# Fitting a nanobody to a charged helix and loop on a mannosyltransferase

The site on this undecaprenyl-phosphate mannosyltransferase from Planctomycetota posed a problem of mixed chemistry. A helix offered a small nonpolar patch bordered by charged side chains, and a neighbouring loop offered aspartates, an arginine and exposed backbone. A binder had to cover the patch while compensating the polar groups for any water it displaced.

Target sequence: MRILVAIPVYNEEQYVTGVLAEVGKYTKDILVVDDGSTDETPSLLARQPVDVVRHKRNRGYGRSIRDAIRWASCYGYDWLITMDCDEQHEPRSLPDFFEAIEKAGKEDGHGADIISGSRYLHCEACGGGELVPEDRREINKTVTGWVKETLGYEITDSFCGFKACRVSGLRKMQLDRDGYAIPLQFWVQAKSHGLKVDEVPIRLIYNDPNRSFGEKLDDPAHRIALYREVWENELSRTANMRENCMPADCVEEKVEADASQA

Starting nanobody (VHH, 122 residues): QVQLQESGGGLVQAGGSLRLSCAASGRIPSTTVFGWFRQAPGKEREFVAAVGWNSGSTYNADSVKGRFTISRDNAKNTVSLQMNSLKPEDTAVYYCAAITIDYYDDEESAYWGQGTQVTVSS

A model of the two together, with the target as the first chain:
């Protein structure tokens, strides 16, 4: 069983070396997707014993995830683990994912296809006084409710980027959003292909010193409304895809490569 | 780029009704949410109501639930806010906004109207 750990990065010069050193304690199968970093990240990565995919410019988190899936598929991996580079996804959680992968077993329809991390199963693991910002928690709770109500998945953290997925399951998906809304697309597509989901608790150390989410006019309610539009569009798109099931998925990959010039 | 023009503001007695309208021009992306926001003197701008341009899903702030109804008319490129049972605390400048997210890169853009004054007398 071959497991790839993929780490999207963008301007992570502060964390990338330390995170890769910690991940390296658990695995040698590491891919970094460098989303067009403009700081010292590329030069730091050049010194690391890891595979690197580098974008010419910032293309978005969802694009980095899609490239990781393509890499895992092309190089014959059975599972893909994605995680963030900012130490919010503690690398010491990797053994829990490896254990859950082993428990899921061979692809025989009985075990999990997706093992999703959850930051909210053990709130005391948030580092004592460090808490997830209230507006992020409210938005995540609302979207997680949609996942439960509409899709029937019993998960607690719909936006957690720390996930292990069967590559065979990911290959069924049409993930074409390049930005941070890709989890909405992911869950709808997972359900549409009958994928099974388990959760593992992860520890979260919230150490973001920036207040980039502190835009005074960015009300959680209108953010939720935007995500609802994305969600409804994906539900509609996925229903149409099942009605138009055709063996033409490979043709679209050529078009995706050309779209990278923008 | 979306351009927005509000209309329908004015003076109304407490308990009365008023209907705001927002005319949108330009290309409206498919993942667009139209909303109404308000700002009373000395206060921060607050969310009032929103409607998904394609989905038609509506969202209301708790302070206006049951009294305000947002709607959209895709054919006329208009968004309306029906305000009933108005109270003096509803006095504010009301702004129409279009908030878009790019399908591919999730880049948010916000487009604001100039605002229309709503004054509710006791």
């Amino acid at each position: 069983m071959r497991i790839l750990v993929a780490i999207p990065v963008y301007n992570e010069e502060q964390y990338v070396t330390g995170v890769l050193a910690e991940v390296g304690k658990y695995t040698k199968d590491i891919l970094v997707v460098d989303d067009g970093s403009t700081d010292e990240t590329p030069s730091l990565l050049a010194r690391q014993p890891v595979d690197v995919v580098r974008h010419k410019r910032n293309r978005g988190y969802g694009r980095s995830i899609r490239d990781a899936i393509r890499w895992a598929s092309c190089y014959g991996y059975d599972w893909l683990i994605t995680m963030d580079c900012d130490e919010q996804h503690e690398p010491r959680s990797l053994p829990d994912f490896f254990e859950a992968i082993e428990k899921a077993g061979k692809e025989d329809g009985h075990g999990a296809d997706i093992i999703s991390g959850s930051r909210y199963l053990h709130c005391e693991a948030c580092g004592g006084g460090e808490l997830v910002p209230e507006d992020r928690r409210e938005i995540n709770k609302t979207v997680t409710g949609w996942v439960k109500e509409t899709l029937g998945y019993e998960i607690t953290d719909s936006f957690c980027g720390f996930k292990a997925c069967r590559v065979s399951g990911l290959r069924k998906m049409q993930l074409d959003r390049d930005g941070y809304a890709i989890p909405l697309q992911f869950w709808v597509q997972a359900k549409s292909h009958g994928l099974k989901v388990d959760e593992v608790p992860i520890r979260l150390i919230y150490n973001d010193p920036n207040r980039s989410f502190g835009e005074k006019l960015d009300d959680p309610a209108h953010r939720i409304a935007l995500y609802r539009e994305v969600w409804e569009n994906e539900l509609s798109r996925t229903a149409n895809m099942r009605e138009n099931c055709m063996p033409a998925d490979c043709v679209e990959e050529k078009v995706e490569a050309d779209a990278s010039q923008a | 780029q979306v351009q927005l023009q509000e209309s329908g503001g004015g003076l109304v007695q407490a308990g009365g009704s008023l209907r705001l309208s927002c005319a949108a021009s330009g290309r409206i992306p498919s993942t667009t949410v139209f909303g109404w926001f308000r700002q009373a003197p000395g206060k921060e701008r607050e969310f009032v109501a929103a409607v998904g341009w394609n989905s038609g899903s509506t969202y209301n702030a708790d302070s206006v639930k049951g009294r305000f109804t947002i709607s959209r008319d895709n054919a006329k490129n208009t968004v309306s806010l029906q305000m009933n049972s108005l109270k003096p605390e509803d006095t504010a400048v009301y702004y129409c906004a279009a908030i878009t997210i790019d399908y591919y890169d999730d880049e948010e853009s916000a487009y604001w109207g100039q605002g229309t004054q709503v004054t509710v007398s006791s």

All structures and binding effects described here were computed, not measured. Residues are numbered sequentially along each chain, not by an antibody numbering scheme.

In the starting model, the nanobody's CDR1 and CDR2 loops lay against the target helix around Ala225, Leu226 and Glu229, while CDR3 reached the target loop from Asp176 to Tyr180. Each trial was built on and compared with the working design, the most favourable sequence up to that point.

## Trial 1: Tyr104Gly

Tyr104Gly, in CDR3, was predicted to be harmless, with no real gain. The tyrosine had used its backbone to hydrogen-bond with the backbone of the target's Asp178 and Gly179. Glycine kept the bond to Asp178 and lost the one to Gly179. Because such bonds need no side chain, the ring was probably contributing little. The starting sequence remained the working design.

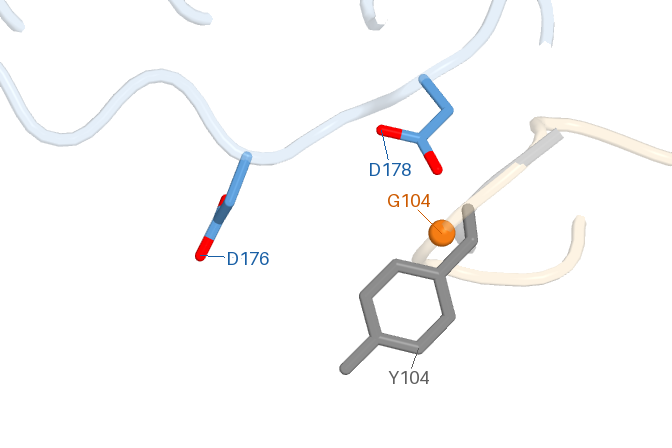
Tyr104Gly is shown with Asp176 and Asp178, with the old side chain in gray, the new residue in orange and the target's residues in blue. Only one of the repeated predictions is pictured each time, with dashes for its possible hydrogen bonds; only those that persist from model to model count as bonds in the text.

## Trial 2: Gly52His

Gly52His, in CDR2, was predicted to impair binding severely. The glycine had only grazed the target's Glu229, and the histidine variant could not be placed reliably on the target. A residue with little contact can still matter: glycine may have allowed CDR2 to approach the helix more closely than an imidazole ring could. The mutation was discarded.

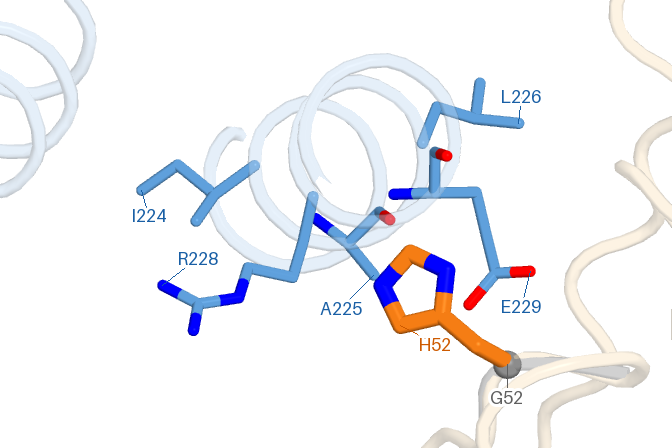
Gly52His is overlaid on the earlier design's pose, beside the target's Ala225, Leu226 and Glu229.

## Trial 3: Ser55Gly/Ile99Leu

The pair Ser55Gly/Ile99Leu was predicted to be harmful. In CDR2, Ser55 had hydrogen-bonded to the target's Glu229 through both side chain and backbone, and had rested against Glu232. In CDR3, Ile99 had lain against the target's His222 and Leu226. The variant gave no dependable binding geometry. Either the missing hydroxyl or the altered branching at position 99 could have been responsible, and neither mutation was kept.

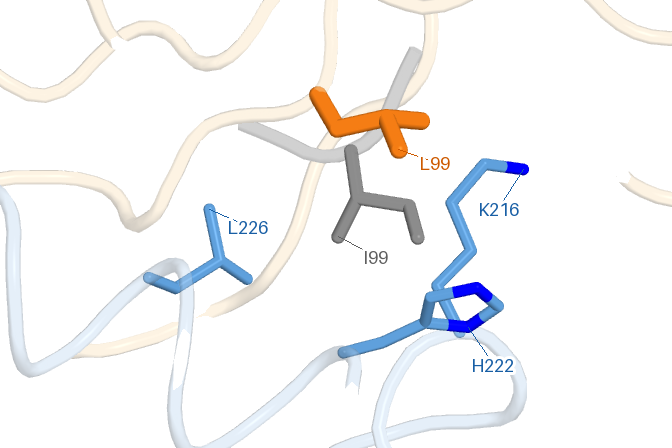
Ile99Leu is shown with the target's Lys216, His222 and Leu226.

## Trial 4: Asp105Ser

With Asp105Ser in CDR3, the modelled interface improved. Both residues made only glancing contact with the target's Asp178 and Gly179. Elsewhere, the nanobody's framework residue Phe47 gained contact with His222, and its Thr31 lost contact with Val230. These shifts did not clearly explain the gain. One plausible reason was that serine removed a negative charge beside an acidic loop while remaining small and polar. Asp105Ser entered the working design.

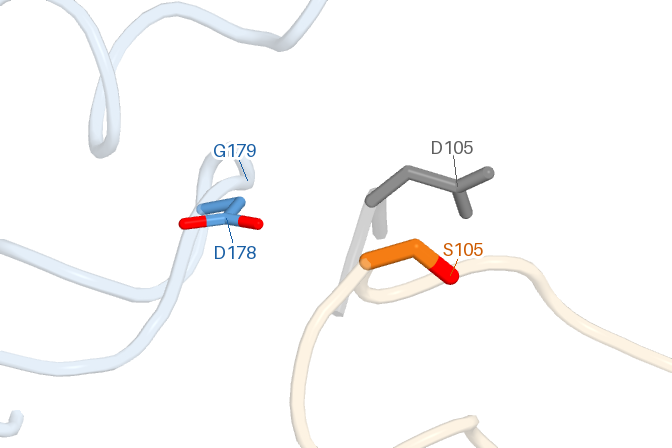
Asp105Ser is shown beside the target's Asp178 and Gly179.

## Trial 5: Asp106Glu

Lengthening the next CDR3 residue through Asp106Glu was predicted to leave binding about the same. The aspartate had formed a salt bridge with the target's Arg177, lain along Gly179 to Ala181, and hydrogen-bonded to the backbone of Tyr180 and Ala181. Glutamate kept all of this except the salt bridge. The nanobody also lost a hydrogen bond from Thr31 to Asn233 and the contact of Phe47 with His222. The tolerance suggested that a carboxylate facing the target backbone mattered more than the ion pair. Asp106 stayed.

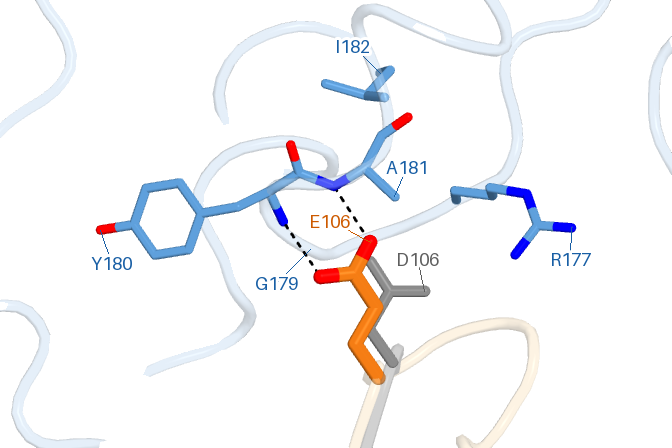
Asp106Glu is shown with the target's Arg177, Gly179, Tyr180 and Ala181.

## Trial 6: Glu107Pro/Ser109Thr

Glu107Pro/Ser109Thr was predicted to be very harmful. Neither CDR3 residue had touched the target consistently, and the variant's placement was uncertain, so contacts offered no explanation. Proline restricts the backbone and threonine adds a branch close to it, so either might have reshaped the loop. Both were dropped.

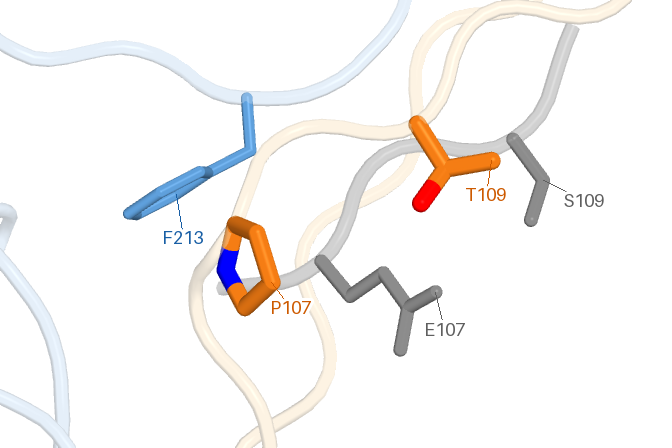
Glu107Pro/Ser109Thr is shown with the target's Phe213.

## Trial 7: Gly52Pro/Ser105Val

The modelled interface deteriorated sharply with Gly52Pro/Ser105Val. The nanobody's Gly52 had just reached Glu229, and its Ser105 had brushed Asp178 and Gly179. No convincing complex emerged for the variant. Proline could have crowded or distorted CDR2, while valine brought a nonpolar group to an acidic loop. Their effects could not be separated, and the working design was unchanged.

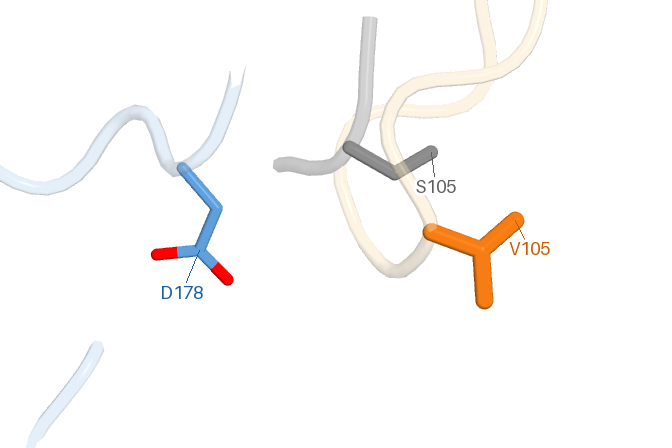
Ser105Val is overlaid on the earlier design's pose, near the target's Asp178.

## Trial 8: Gly52Lys/Asn54Tyr

Gly52Lys/Asn54Tyr, both in CDR2, was predicted to impair binding greatly. Asn54 had made a backbone hydrogen bond to the target's Glu229, and Gly52 had sat at the edge of the same residue. Lysine might seem a natural partner for that glutamate, but the variant found no reliable position on the target. Any attraction may have been outweighed by the added bulk at one or both positions. The pair was not retained.

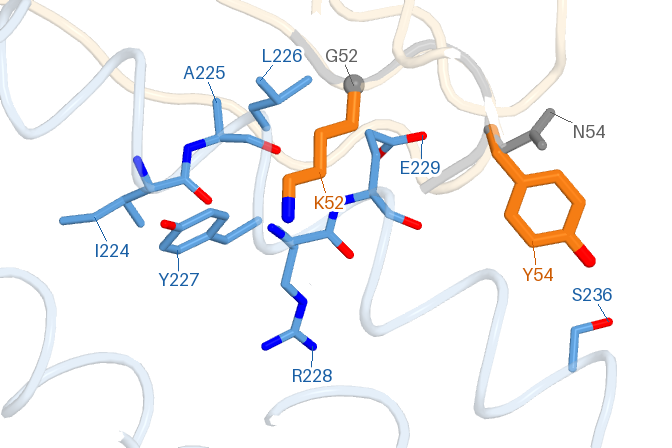
Gly52Lys/Asn54Tyr is overlaid on the earlier design's pose, against the target stretch from Ile224 to Glu229.

## Trial 9: Ile99Thr/Ile101Leu

Ile99Thr/Ile101Leu, both in CDR3, was predicted to improve binding greatly. In the working design, Ile99 had contacted the target's His222, and Ile101 its Leu226. The smaller Thr99 met both His222 and Leu226, while Leu101 only skimmed Arg177, Leu226 and Val230. The nanobody's Thr31 lost contact with Glu229.

Threonine, with a methyl and a hydroxyl, may have suited a spot shared by a polar histidine and a nonpolar leucine. However, these modest contact changes did not account for so large a gain, and neither mutation was tested alone. Both joined Asp105Ser in the working design.

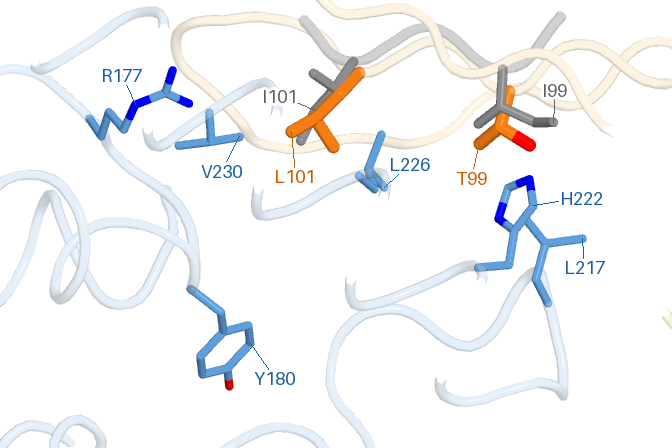
Ile99Thr/Ile101Leu is shown with the target's Arg177, His222, Leu226 and Val230.

## Trial 10: Glu107Pro

On its own, Glu107Pro was predicted to be harmful. The glutamate had made no lasting target contact, and proline came only lightly against Leu217. The nanobody's Thr31, Val33 and Phe37 gained contacts with Asn233, Glu229 and Leu217, respectively. However, its Tyr103 lost hydrogen bonds to Asp176 and Arg177, and its Tyr104 lost the backbone pairing with Asp178. Proline apparently shifted CDR3 out of register with the target loop, at a cost the new contacts did not repay. Glu107 was retained.

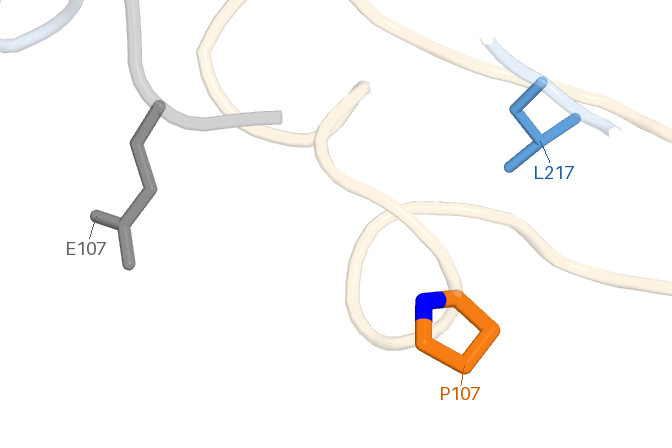
Glu107Pro is shown near the target's Leu217, with the old binder overlaid on the new pose.

## Trial 11: Ser55Asp

A large deterioration of the modelled interface followed Ser55Asp in CDR2. Serine had hydrogen-bonded to the target's Glu229 and rested against Glu232, whereas the aspartate variant had no trustworthy placement. The likely reason was that a hydroxyl able to donate a hydrogen bond had become a carboxylate, which normally cannot and would repel the nearby glutamates. Ser55 stayed.

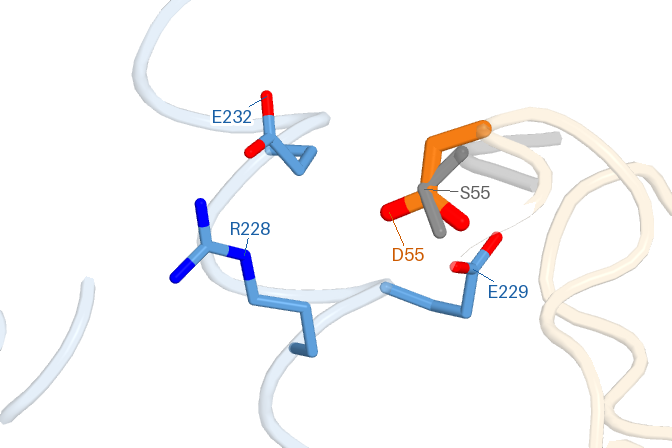
Ser55Asp is overlaid on the earlier design's pose, beside the target's Arg228, Glu229 and Glu232.

## Trial 12: Val33Leu/Thr99Gln

Val33Leu/Thr99Gln was predicted to impair binding. In CDR1, Val33 had covered the target's Ala225 and Leu226, but leucine kept only Ala225. Thr99 had sat against His222 and Leu226, whereas glutamine merely brushed those residues and Leu217. The nanobody's Trp53 gained a backbone hydrogen bond to Glu229, while its Phe47 lost contact with Asp219 and Ala221. Longer side chains thus seemed to fit the helix less closely, although neither could be blamed individually. Both were discarded.

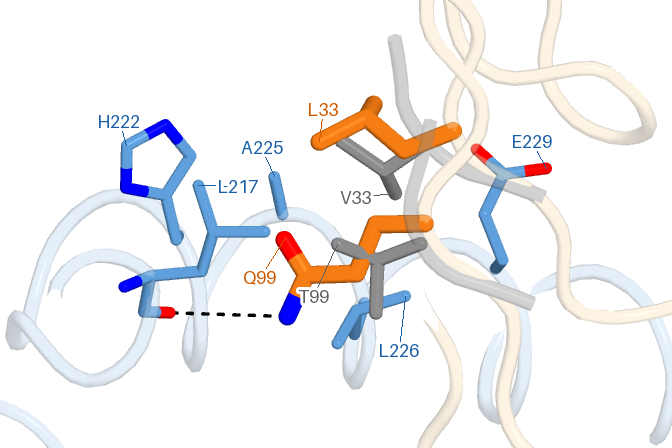
Val33Leu/Thr99Gln is shown with the target's Leu217, His222, Ala225 and Leu226.

## Trial 13: Gly52Tyr/Tyr104Trp

Gly52Tyr/Tyr104Trp was predicted to be severely harmful, and the nanobody adopted a different pose. Where Gly52 had scarcely met the target's Glu229, tyrosine lay against Leu226 and Glu229 and hydrogen-bonded to the Leu226 backbone. Tyr104 had touched Asp176 and paired with the backbone of Asp178 and Gly179, but tryptophan lay against Leu217 and His222 instead. The new contacts therefore came at the expense of the original loop pairing, perhaps because the old pose could not accommodate the added bulk. Neither mutation was carried forward.

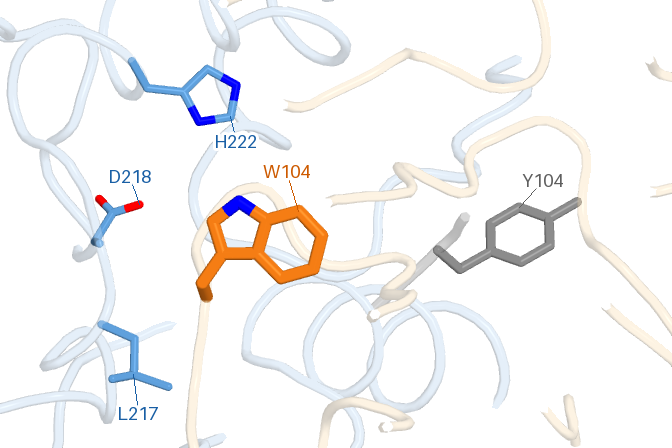
Tyr104Trp is shown with the target's Leu217, Asp218 and His222, with the old binder overlaid on the new pose.

## Trial 14: Asn54Leu/Leu101Tyr

The modelled interface deteriorated greatly with Asn54Leu/Leu101Tyr. The nanobody's Asn54 had supplied a backbone hydrogen bond to Glu229, and its Leu101 had lightly touched Arg177, Leu226 and Val230. The variant's geometry was too uncertain to interpret. Leucine might have disfavoured the CDR2 turn, since asparagine adopts unusual backbone angles more readily, or tyrosine might have been too large at position 101. The pair was dropped.

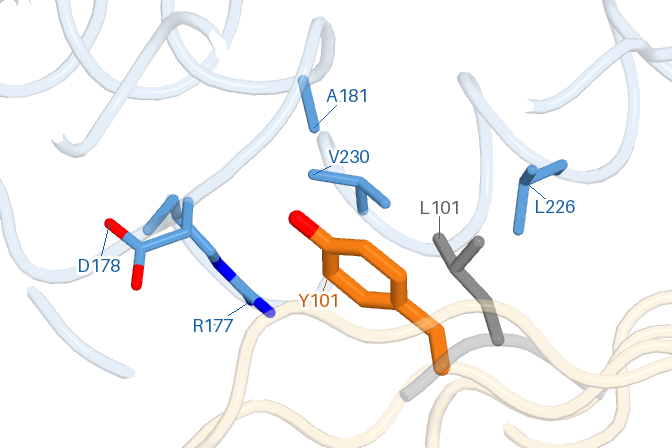
Leu101Tyr is shown with the target's Arg177, Leu226 and Val230.

## Trial 15: Gly52Ser

Gly52Ser was predicted to be harmful. Where glycine had made only marginal contact with the target's Glu229, serine pressed against it and hydrogen-bonded to the backbone of Ala225. The nanobody's Asn54 also gained a hydrogen bond to Glu229. These added contacts did not explain the loss. Since every variant replacing Gly52 fared worse, the position probably needed glycine's small size or backbone freedom. Gly52 was kept.

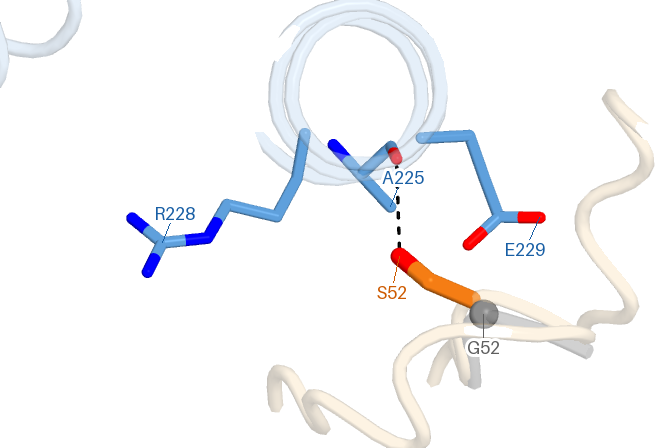
Gly52Ser is shown with the target's Ala225, Arg228 and Glu229.

## Trial 16: Tyr59Gly

Removing a CDR2 ring through Tyr59Gly was predicted to be harmless. Tyrosine had lain against the target's Ile224 and Ala225, whereas glycine only grazed Ala221. The nanobody's Ala50 gained contact with His222 and its Ser57 with Arg228, which may have offset the loss. With no clear advantage to the mutation, the working design kept Tyr59.

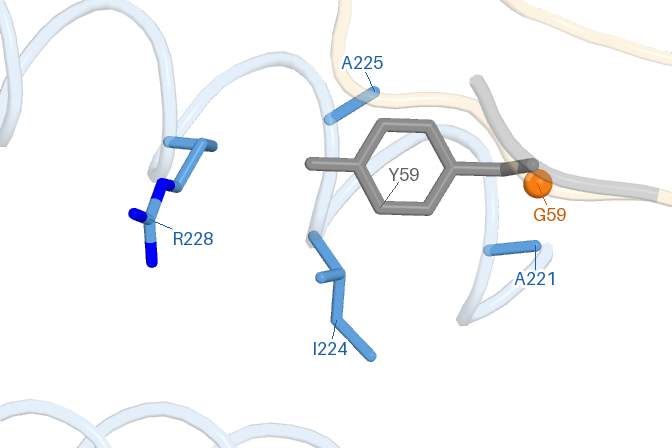
Tyr59Gly is shown with the target's Ala221, Ile224, Ala225 and Arg228.

## The resulting design

The best design overall carried Ile99Thr/Ile101Leu/Asp105Ser, all in CDR3. It was predicted to bind much better than the starting nanobody, although its modelled interface was only moderately certain.

Final sequence: QVQLQESGGGLVQAGGSLRLSCAASGRIPSTTVFGWFRQAPGKEREFVAAVGWNSGSTYNADSVKGRFTISRDNAKNTVSLQMNSLKPEDTAVYYCAATTLDYYSDEESAYWGQGTQVTVSS

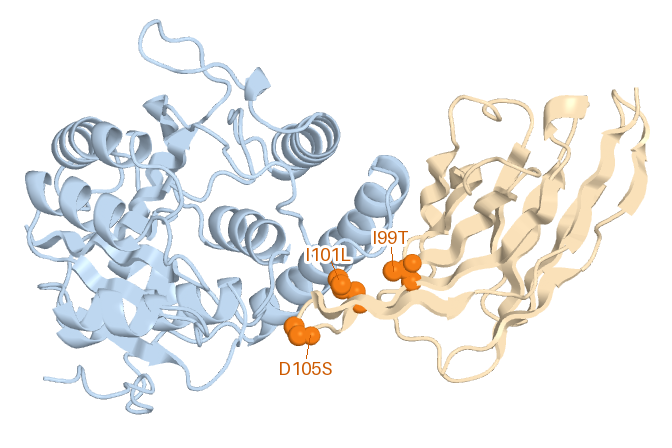
The final complex is shown with the target in pale blue, the nanobody in pale orange and the side chains that differ from the start as orange spheres.

## What this target asked of a binder

Along the helix, the predictions favoured compact side chains. The nanobody's Val33 covered Ala225 and Leu226, and its Thr99, introduced together with Leu101, met His222 and Leu226. The framework aromatics Phe37 and Phe47 also contacted His222, though neither was varied. Near the target's Glu229 and Glu232, the preferred arrangement was glycine at binder position 52, a backbone hydrogen bond from Asn54, and a small neutral hydrogen-bond donor at 55.

At the target loop, the predictions favoured keeping CDR3 in register. The nanobody's Tyr103 bonded to Asp176 and Arg177, and its Tyr104 paired with the backbone of Asp178 and Gly179. Serine was preferred to aspartate at 105, and either acidic residue at 106 could engage the backbone of Tyr180 and Ala181. The nanobody's Glu108, which was never varied, formed a salt bridge with Arg223. The rings at binder positions 59 and 104 each appeared dispensable.

The predictions disfavoured replacing Gly52, placing negative charge at 55 or 105, putting proline at 107, and lengthening positions 33 and 99 together. Additional contacts were a poor guide on their own, especially when they came at the cost of the hydrogen bonds to the target loop.